Side-chain changes in an antibody Fv designed against a RelE/ParE family toxin

The starting design was an antibody Fv modelled against a RelE/ParE family toxin from a type II toxin-antitoxin system of Actinomycetes. Structures and outcomes alike were computed, with a prediction rather than an assay deciding each verdict.

Target sequence: MVWKIEYSPRVVKAFKKDLDHEIVRRMVAKLEEAAALDDPTEMAKPMQGGLKGLWSYRIAGGYRVIADVQPDRLVILAVDAGPRRSVYER

Starting design: VH: QVQLQESGAGLVKPSETLSLTCGVAGGSISGYYWSWIRQPPGKGLEWIGEIDHDGFASYNPSLKSRVTISVDTSKSQFSLKLSSVTAADTAVYYCARINELKHGIALIDYWGQGTLVTVSS VL: DIQMTQSPSILSASVGDRVTITCRASQSVNGEVAWYQQKPGKAPTLVIYDASTLHSGVPSRFSGTESGTEFTLTISSLQPDDFATYYCQQLFDEPYTFGQGTKLEIK

In silico complex, binder last:
């Protein structure tokens, strides 16, 4: 399977303005690693509550990338990225 | 089989810098996070911080202004420096490995034996 | 910081008893809780991770449960080797805080 990674406007903004480049590099690398799997969710924990259906990827330093993993399109859509407290409190 | 061993001075004078090294044997530095945790005598455990093999560190906010964690992959070691120590920094210091399993599960799977550091005049 | 409130502080029990130790998180931690056993003069050792998964080599009399922000460690039939201090830890958000500990003592 060939998974593609897409980034929402919210994530693109966070990458450019809010997050250190070292964190962004780790987020991209994590998603690229996930995209190389037949099932990208093997590297992620399912979200609960109002974010049910989304997936959380753990990044060093207490950061997370939240993704919509879409098997019908073979797309990993990054929908949020940041410190854990900012992504879980929305 | 992975083994972690703390080393460094067991006695540090107030206002000086506490310095410890953790040697990692039987396993790779890469692919894991490396952490320092301390326990004052007769008290509970406090997470100090962590570092990955690329040298990205994060720290407990309560200690952030005084703490540095470093990694030397060529020596299979990581280290702790805590500046401006007081008696409140007297504790057993543990190094530890954080493993990330499938599904983003993180756990501490190996601890060093711990080393007591006493801050005294 | 996420506070982990552990109870009781001291638990007295006899060999063969069923014992339960409780840890309450100050907010949701998405089940990311570990339990450790510590004997005097030794490092902690992992018992349970991810709230309920038994670490390799830990006896099956140990179990963990989760209900909302409340986490429990249960020992179904206490053995002499189980008398120790137990700590919970959340690994959800930094700093990765520990509970204050429960000392399990022989009655």
């Amino acid at each position: 399977m060939v998974w593609k990674i897409e980034y929402s406007p919210r994530v693109v903004k966070a990458f450019k303005k809010d997050l250190d480049h070292e964190i962004v590099r780790r987020m991209v690398a994590k998603l690229e690693e996930a995209a190389a799997l037949d099932d990208p969710t093997e590297m992620a924990k399912p979200m609960q509550g109002g974010l049910k259906g989304l997936w959380s990827y753990r990044i060093a330093g207490g950061y997370r990338v939240i993704a919509d993993v879409q098997p019908d399109r073979l797309v990993i859509l990054a929908v949020d990225a940041g410190p854990r407290r900012s992504v879980y409190e929305r | 089989q992975v083994q972690l061993q703390e080393s460094g001075a067991g006695l540090v004078k107030p206002s000086e810098t506490l310095s410890l090294t953790c040697g990692v044997a039987g396993g790779s530095i890469s692919g894991y996070y490396w952490s320092w945790i301390r326990q004052p005598p007769g008290k509970g455990l406090e997470w100090i911080g962590e570092i990955d093999h690329d040298g990205f560190a994060s720290y407990n906010p309560s200690l952030k202004s005084r703490v540095t964690i470093s990694v030397d992959t060529s020596k299979s070691q990581f280290s702790l420096k805590l500046s401006s120590v007081t008696a409140a920094d007297t504790a057993v210091y543990y190094c530890a490995r954080i493993n990330e399993l499938k599904h983003g599960i993180a756990l501490i799977d190996y601890w060093g034996q711990g080393t007591l550091v006493t801050v005294s005049s | 910081d996420i506070q982990m409130t552990q109870s009781p502080s001291i638990l007295s029990a006899s060999v063969g008893d069923r014992v339960t130790i409780t840890c309450r998180a100050s907010q949701s931690v998405n089940g990311e809780v570990a339990w450790y056993q510590q004997k005097p003069g030794k490092a902690p050792t992992l018992v349970i991770y991810d709230a309920s998964t038994l670490h390799s080599g830990v006896p099956s009399r140990f179990s963990g449960t989760e209900s909302g922000t409340e986490f429990t460690l249960t020992i179904s039939s206490l053995q002499p080797d189980d008398f120790a201090t137990y700590y919970c830890q959340q690994l959800f958000d930094e700093p990765y805080t520990f509970g204050q500990g429960t000392k399990l003592e022989i009655k």

Binder residues carry H: for the heavy chain or L: for the light chain, and target residues have no prefix. Numbering runs sequentially along each chain, not by an antibody scheme.

The Fv sat on a surface rich in arginine and lysine. In the heavy chain, H:D52 and H:D54 formed salt bridges to the helix bearing R25 and R26, H:F56 lay against I23, R26 and A60, and H:E100 paired with K30. In the light chain, L:E32 paired with K45, R58 and R64, L:D50 with K45, and L:D93 with R84. Each round mutated the best design so far, called the template.

1. In the H:F56→D variant, predicted binding was far weaker than in the template. The phenylalanine, in CDR-H2, had covered I23, R26 and A60, and with aspartate the Fv could not be placed reliably. A short, charged side chain probably suited this partly nonpolar patch poorly, despite the nearby arginine.

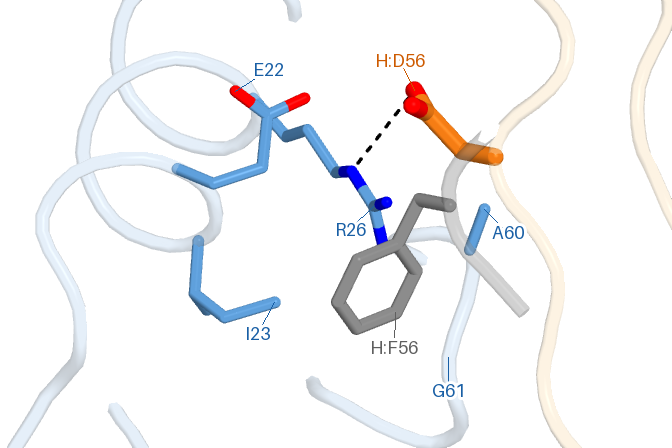
H:F56→D, with the old side chain in gray, the new one in orange, and target residues E22, I23, R26, A60 and G61 in blue. Only one of the repeated predictions is pictured each time, with dashes for its possible hydrogen bonds; the description keeps to bonds found in a majority of the models.

2. The H:G104→V and L:D93→L mutations greatly reduced predicted affinity. The CDR-H3 glycine had only grazed M43, A44 and R58, while the CDR-L3 aspartate had paired with R84. No dependable binding geometry emerged. Crowding by the branched valine, loss of the charge pair, or both could have been responsible.

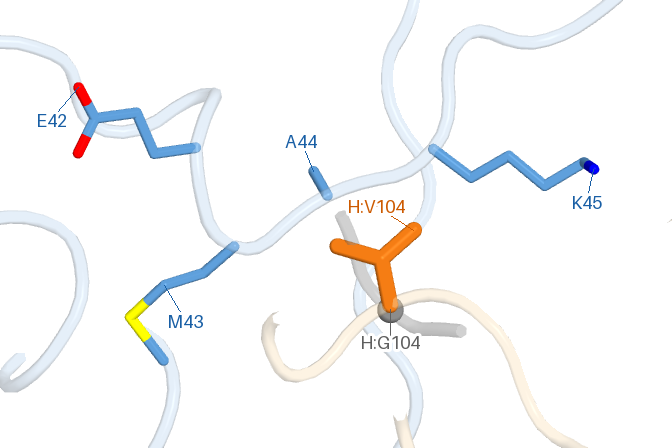
H:G104→V beside target residues E42, M43, A44 and K45.

3. Together, H:Y33→A and L:G31→Y were predicted to make the Fv bind far worse. One removed a CDR-H1 ring that had rested on A60, and the other added a ring in CDR-L1 where glycine had just reached K45. The resulting complex was too uncertain to distinguish lost packing from added bulk.

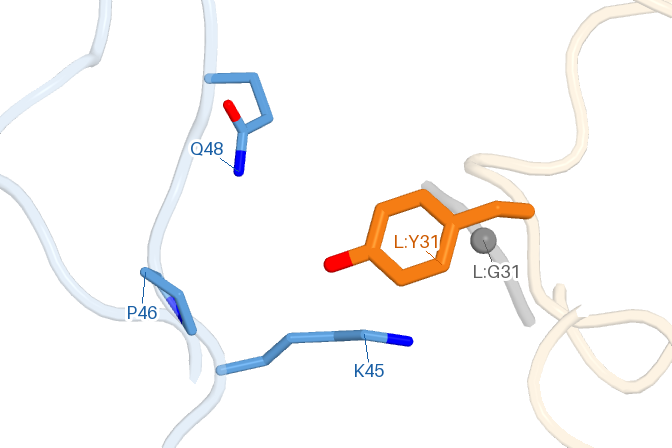
L:G31→Y with target residues K45, P46 and Q48.

4. For L:G31→L with L:D93→F, the computed effect on binding was strongly unfavorable. Leucine replaced the glycine near K45, and phenylalanine replaced the acidic partner of R84. Neither hydrophobic side chain could offset a positive charge, which may have mattered, but there was no trustworthy structure to confirm it.

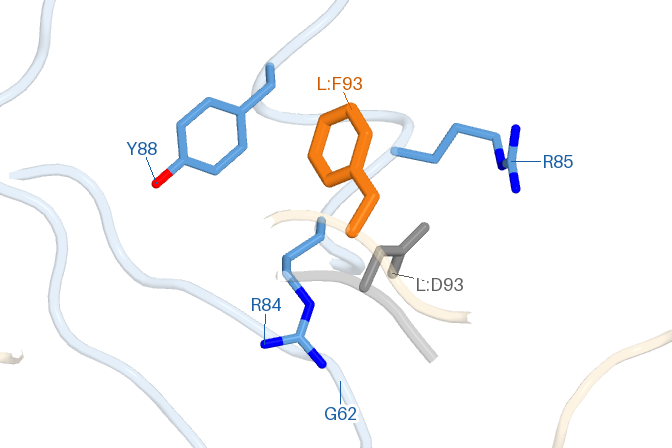
L:D93→F with target residues G62, R84, R85 and Y88.

5. The mutations were L:G31→W and L:Y96→E, and the predicted hold on the target was looser. Tryptophan lay against K45 and Q48, and in CDR-L3 glutamate turned the tyrosine's hydrogen bond to R58 into a salt bridge. Elsewhere, L:N30 gained a hydrogen bond to Y88 and H:D54 lost its bridge to R25. These mostly attractive changes did not readily explain the decline, and the starting design remained the template.

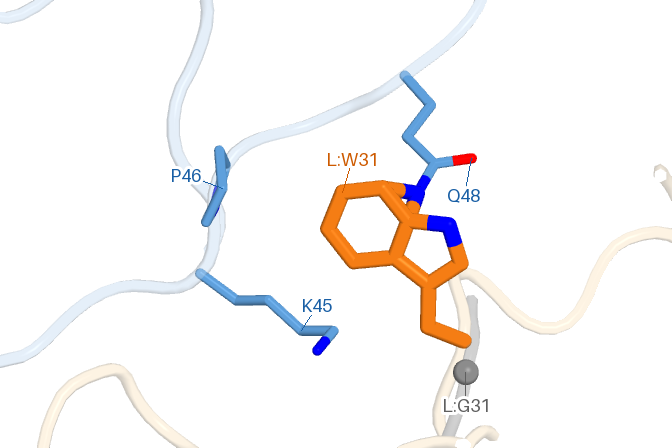
L:G31→W beside target residues K45, P46 and Q48.

6. In the H:G104→A variant, modelled binding was stronger than in the template. Where glycine had skimmed M43, A44 and R58, alanine packed against A44. In the light chain, L:D93 gained a salt bridge to R85 and L:E94 a hydrogen bond to the G62 backbone. The added methyl probably filled a small gap and may also have steadied CDR-H3. This variant became the template.

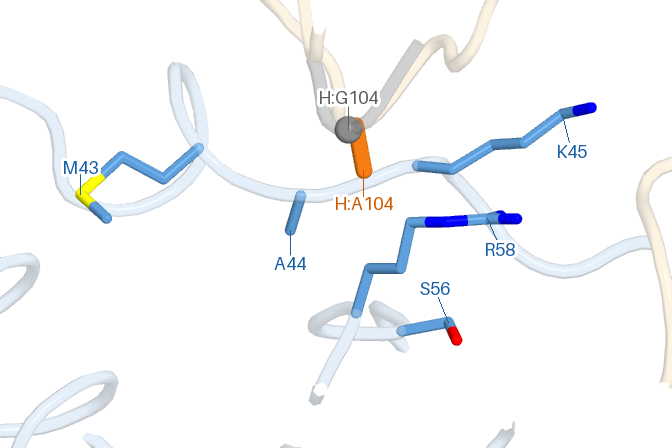
H:G104→A among target residues M43, A44, K45, S56 and R58.

7. The CDR-H2 mutations H:D52→S and H:F56→K reduced predicted affinity. Serine gave up the salt bridge to R26 and found no lasting partner. Lysine still touched R26, but abandoned the ring's contacts with E22, I23 and A60 and put a positive charge beside the arginine, a likely source of repulsion. CDR-H3 contacts shifted too, as H:E100 switched its bridge from K30 to R58 and H:H103 lost hydrogen bonds to T41 and E42.

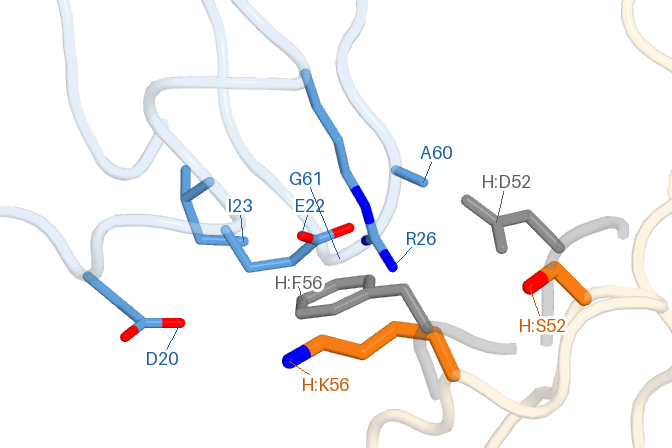
H:D52→S and H:F56→K with target residues including E22, I23, R26 and A60.

8. Combining H:E100→Q with L:Y96→D made the Fv bind far worse in the prediction. The CDR-H3 glutamate had paired with K30 and leaned on R58, whereas the tyrosine only brushed R58 and G62 in this template. The variant had no well-defined placement. Neutralizing the partner of K30 was a plausible cost, as was removing a ring that may have supported neighboring loops.

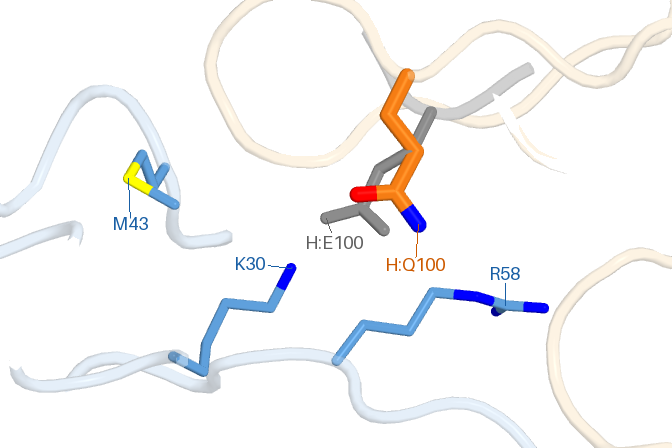
H:E100→Q with target residues K30, M43 and R58.

9. The expected effect of H:F56→K with H:H103→F on binding was highly unfavorable. Besides losing the ring at H:56, the variant lost a CDR-H3 histidine that had hydrogen-bonded to the backbone of T41 and A44, which a phenylalanine side chain cannot do. No credible complex was obtained, and either loss could have contributed.

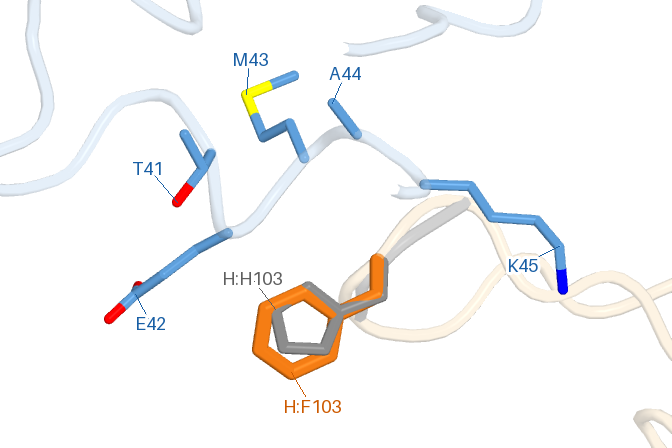
H:H103→F beside target residues T41, E42, M43, A44 and K45.

10. With H:D54→P and L:Y96→D, the modelled hold on the target became much looser. Proline removed the CDR-H2 salt bridge to R25 and may have distorted the loop, although the new geometry was unresolved. All the variants with an acid at L:96 had fared worse, which cast suspicion on that choice without isolating it.

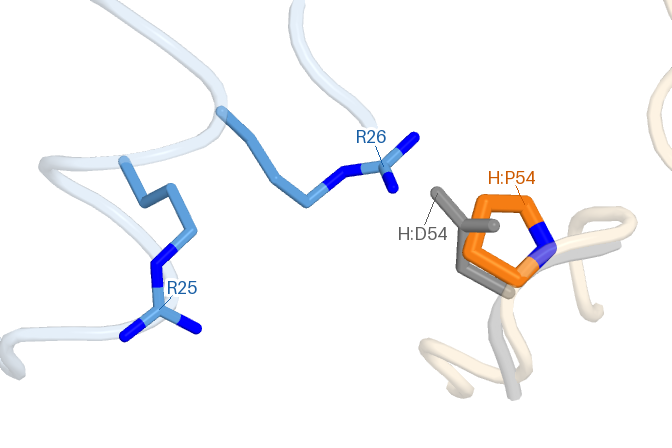
H:D54→P with target residues R25 and R26.

11. In the H:A106→L variant, predicted binding was about as strong as in the template. Leucine rested on R58 from CDR-H3, as alanine had. The H:A104 backbone gained a hydrogen bond to R58 and L:D93 a salt bridge to R84, but L:E32 and L:F92 lost polar links to R84, and L:E94 its hydrogen bond to G62. Gains and losses apparently balanced, and the template was unchanged.

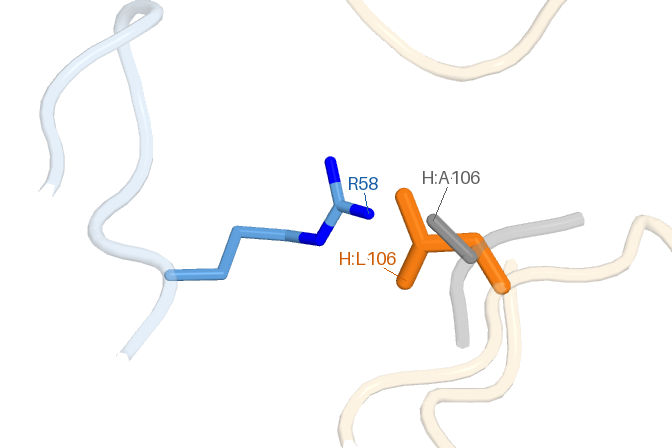
H:A106→L beside target residue R58.

12. The L:E32→D and L:F92→L mutations lowered computed affinity. The CDR-L1 glutamate had paired with K45, R58 and R84, but aspartate, one methylene shorter, reached only K45. In CDR-L3, leucine kept the backbone hydrogen bond to R64 and the packing on R84, while losing the hydrogen bond to R84 and the contact with Y88. Shorter reach at either position could have explained the result.

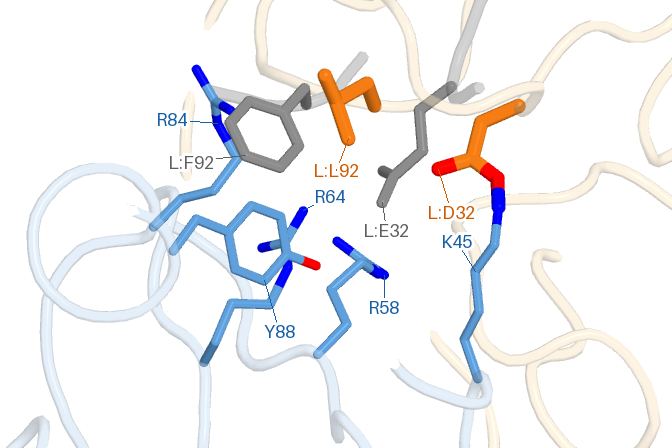
L:E32→D and L:F92→L with target residues K45, R58, R64, R84 and Y88.

13. Pairing L:E32→H with L:F92→L was predicted to make the Fv bind far worse, and left its position on the target uncertain. This variant differed from that of round 12 only at L:32, so the steeper fall pointed to histidine. A largely neutral ring presumably served the cluster of K45, R58 and R84 less well than even a short acid.

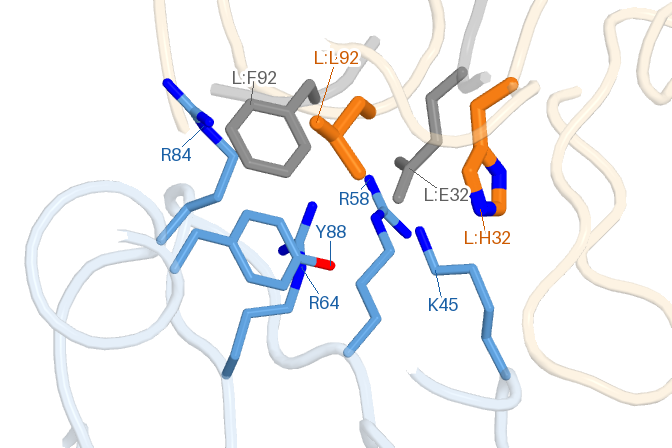
L:E32→H and L:F92→L with target residues K45, R58, R64, R84 and Y88.

14. For H:A106→L with L:E94→Q, the predicted effect on binding was strongly favorable. Leucine again lay on R58, and the CDR-L3 glutamine stayed against G61 and G62 without the glutamate's hydrogen bond to G62. Other contacts shifted much as in round 11, so they did not explain the gain. Because leucine alone had been neutral, the difference lay with glutamine, by itself or in concert with leucine. A neutral amide may have been cheaper to bury against glycines than a carboxylate. Both mutations entered the template.

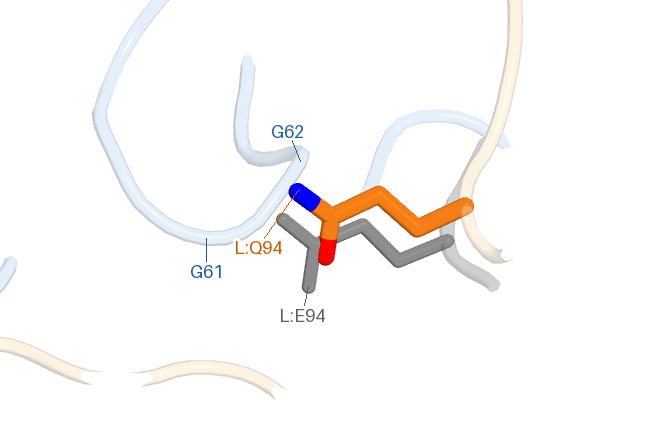
L:E94→Q beside target residues G61 and G62.

15. The mutations were H:D54→E and L:F92→D, and the computed hold on the target was tighter. In this template H:D54 scarcely reached R25 and R26, whereas the longer glutamate formed a salt bridge with R25. Aspartate at L:92 kept the backbone hydrogen bond to R64 and traded packing on R84 and Y88 for salt bridges to R64 and R84. L:D93 gave up its own bridge to R84, while H:S58 and L:S28 gained contacts with G61 and R84, respectively. Better charge pairing probably helped, though neither mutation was tested alone. Both were carried forward.

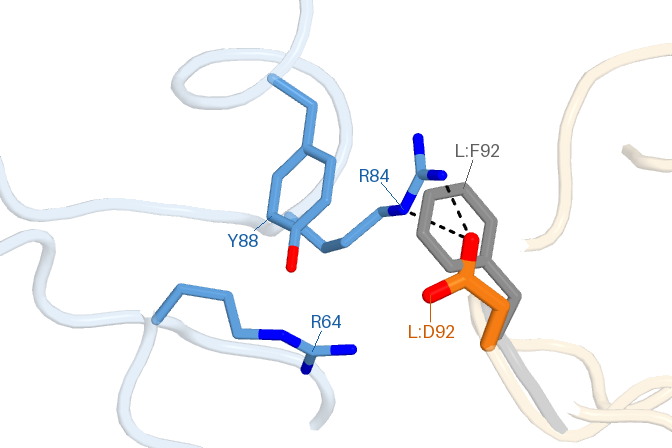
L:F92→D with target residues R64, R84 and Y88.

16. In the variant with H:F56→W and L:D93→W, modelled binding was far weaker than in the template. H:W56 still covered E22, I23, R26 and A60, but no longer G61. L:W93 lay against R84 and R85 without the aspartate's salt bridge to R85, and L:Q94 lost its packing on G62. The missing charge was a plausible cause, consistent with rounds 2 and 4, but a poorer fit at H:56 could not be excluded.

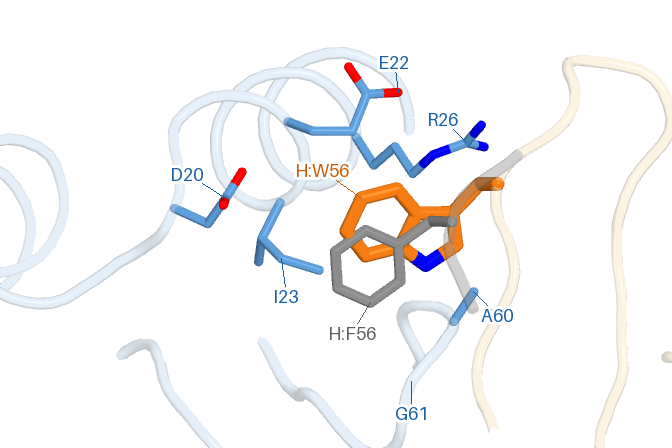
H:F56→W with target residues including E22, I23, R26, A60 and G61.

17. The CDR-H3 mutations H:K102→H and H:A104→Y reduced expected affinity. H:102 remained at the fringe, near E42. Tyrosine extended the alanine's packing on A44 to K45, S56, Y57 and R58, and hydrogen-bonded to S56 and Y88. However, H:H103 lost its backbone pairing with E42, H:E100 its packing on R58, and H:E54 came near the like-charged E22. The ring may have won its contacts by displacing its neighbors.

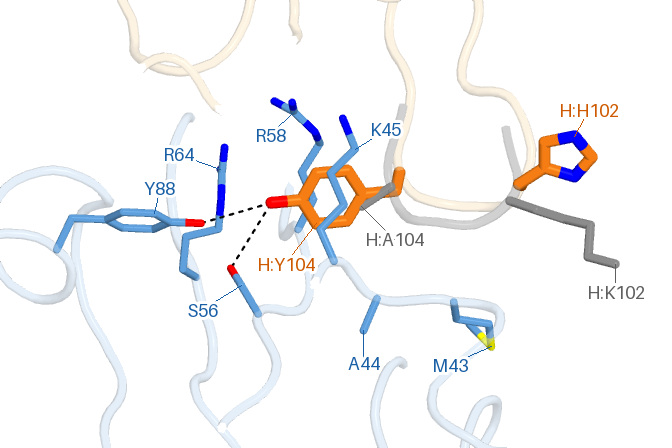
H:K102→H and H:A104→Y with target residues including A44, K45, S56, R58 and Y88.

18. Together, H:E50→L and H:A104→L were predicted to make the Fv bind much worse. In CDR-H2, H:50 lost its faint contact with G61, while leucine at H:104 spread across M43, A44 and K45. The surrounding contacts shifted just as in round 17, suggesting that bulk at H:104 drove the rearrangement. The steeper decline may also have reflected a structural role for H:E50, which its target contacts did not reveal.

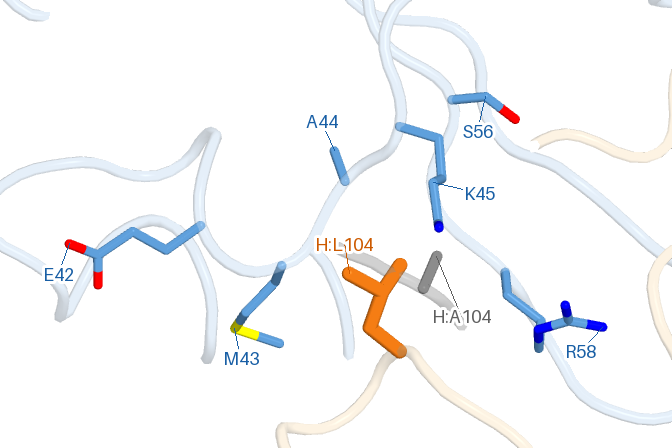
H:A104→L with target residues including M43, A44, K45 and R58.

The best design was the template from round 15, which carried H:D54→E, H:G104→A, H:A106→L, L:F92→D and L:E94→Q. Its interface was modelled with confidence, and its predicted binding was far better than that of the starting design.

Final design: VH: QVQLQESGAGLVKPSETLSLTCGVAGGSISGYYWSWIRQPPGKGLEWIGEIDHEGFASYNPSLKSRVTISVDTSKSQFSLKLSSVTAADTAVYYCARINELKHAILLIDYWGQGTLVTVSS VL: DIQMTQSPSILSASVGDRVTITCRASQSVNGEVAWYQQKPGKAPTLVIYDASTLHSGVPSRFSGTESGTEFTLTISSLQPDDFATYYCQQLDDQPYTFGQGTKLEIK

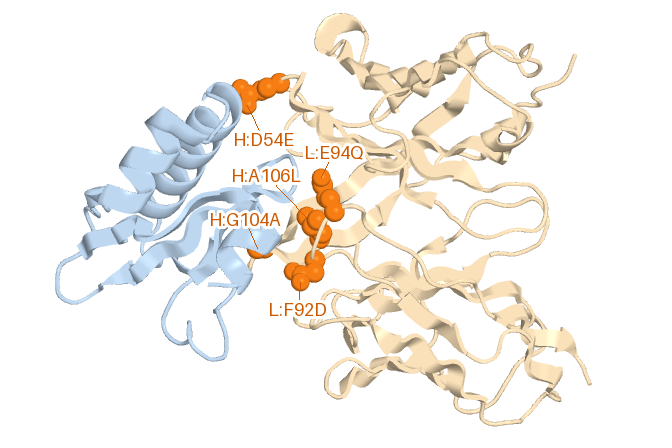
The whole final complex, with the target in pale blue, the binder in pale orange, and side chains that differ from the start as orange spheres.

Against this target, the predictions favored acids placed within reach of the basic side chains. H:D52, H:E54 and H:E100 met R26, R25 and K30, respectively. L:E32 and L:D50 served R58 and K45, while L:D92 and L:D93 served R64, R84 and R85. That preference was local, since opposite G61 and G62 neutral glutamine at L:94 outperformed glutamate, at least alongside H:L106.

Among the packing positions, the predictions favored phenylalanine at H:56 over the I23 and A60 patch and alanine at H:104 against A44, and they accepted alanine or leucine at H:106 against R58. The best design also kept H:Y33 on A60 and H:H103 along the backbone of E42.

The clearest choices to avoid were aspartate at H:56 and histidine at L:32. Paired mutations argued, less directly, against lysine at H:56, side chains larger than alanine at H:104, bulk at L:31, hydrophobic residues at L:93 and acids at L:96. Extra contacts from a larger side chain were not enough to improve predicted binding, and a small addition that preserved the surrounding interactions fared better.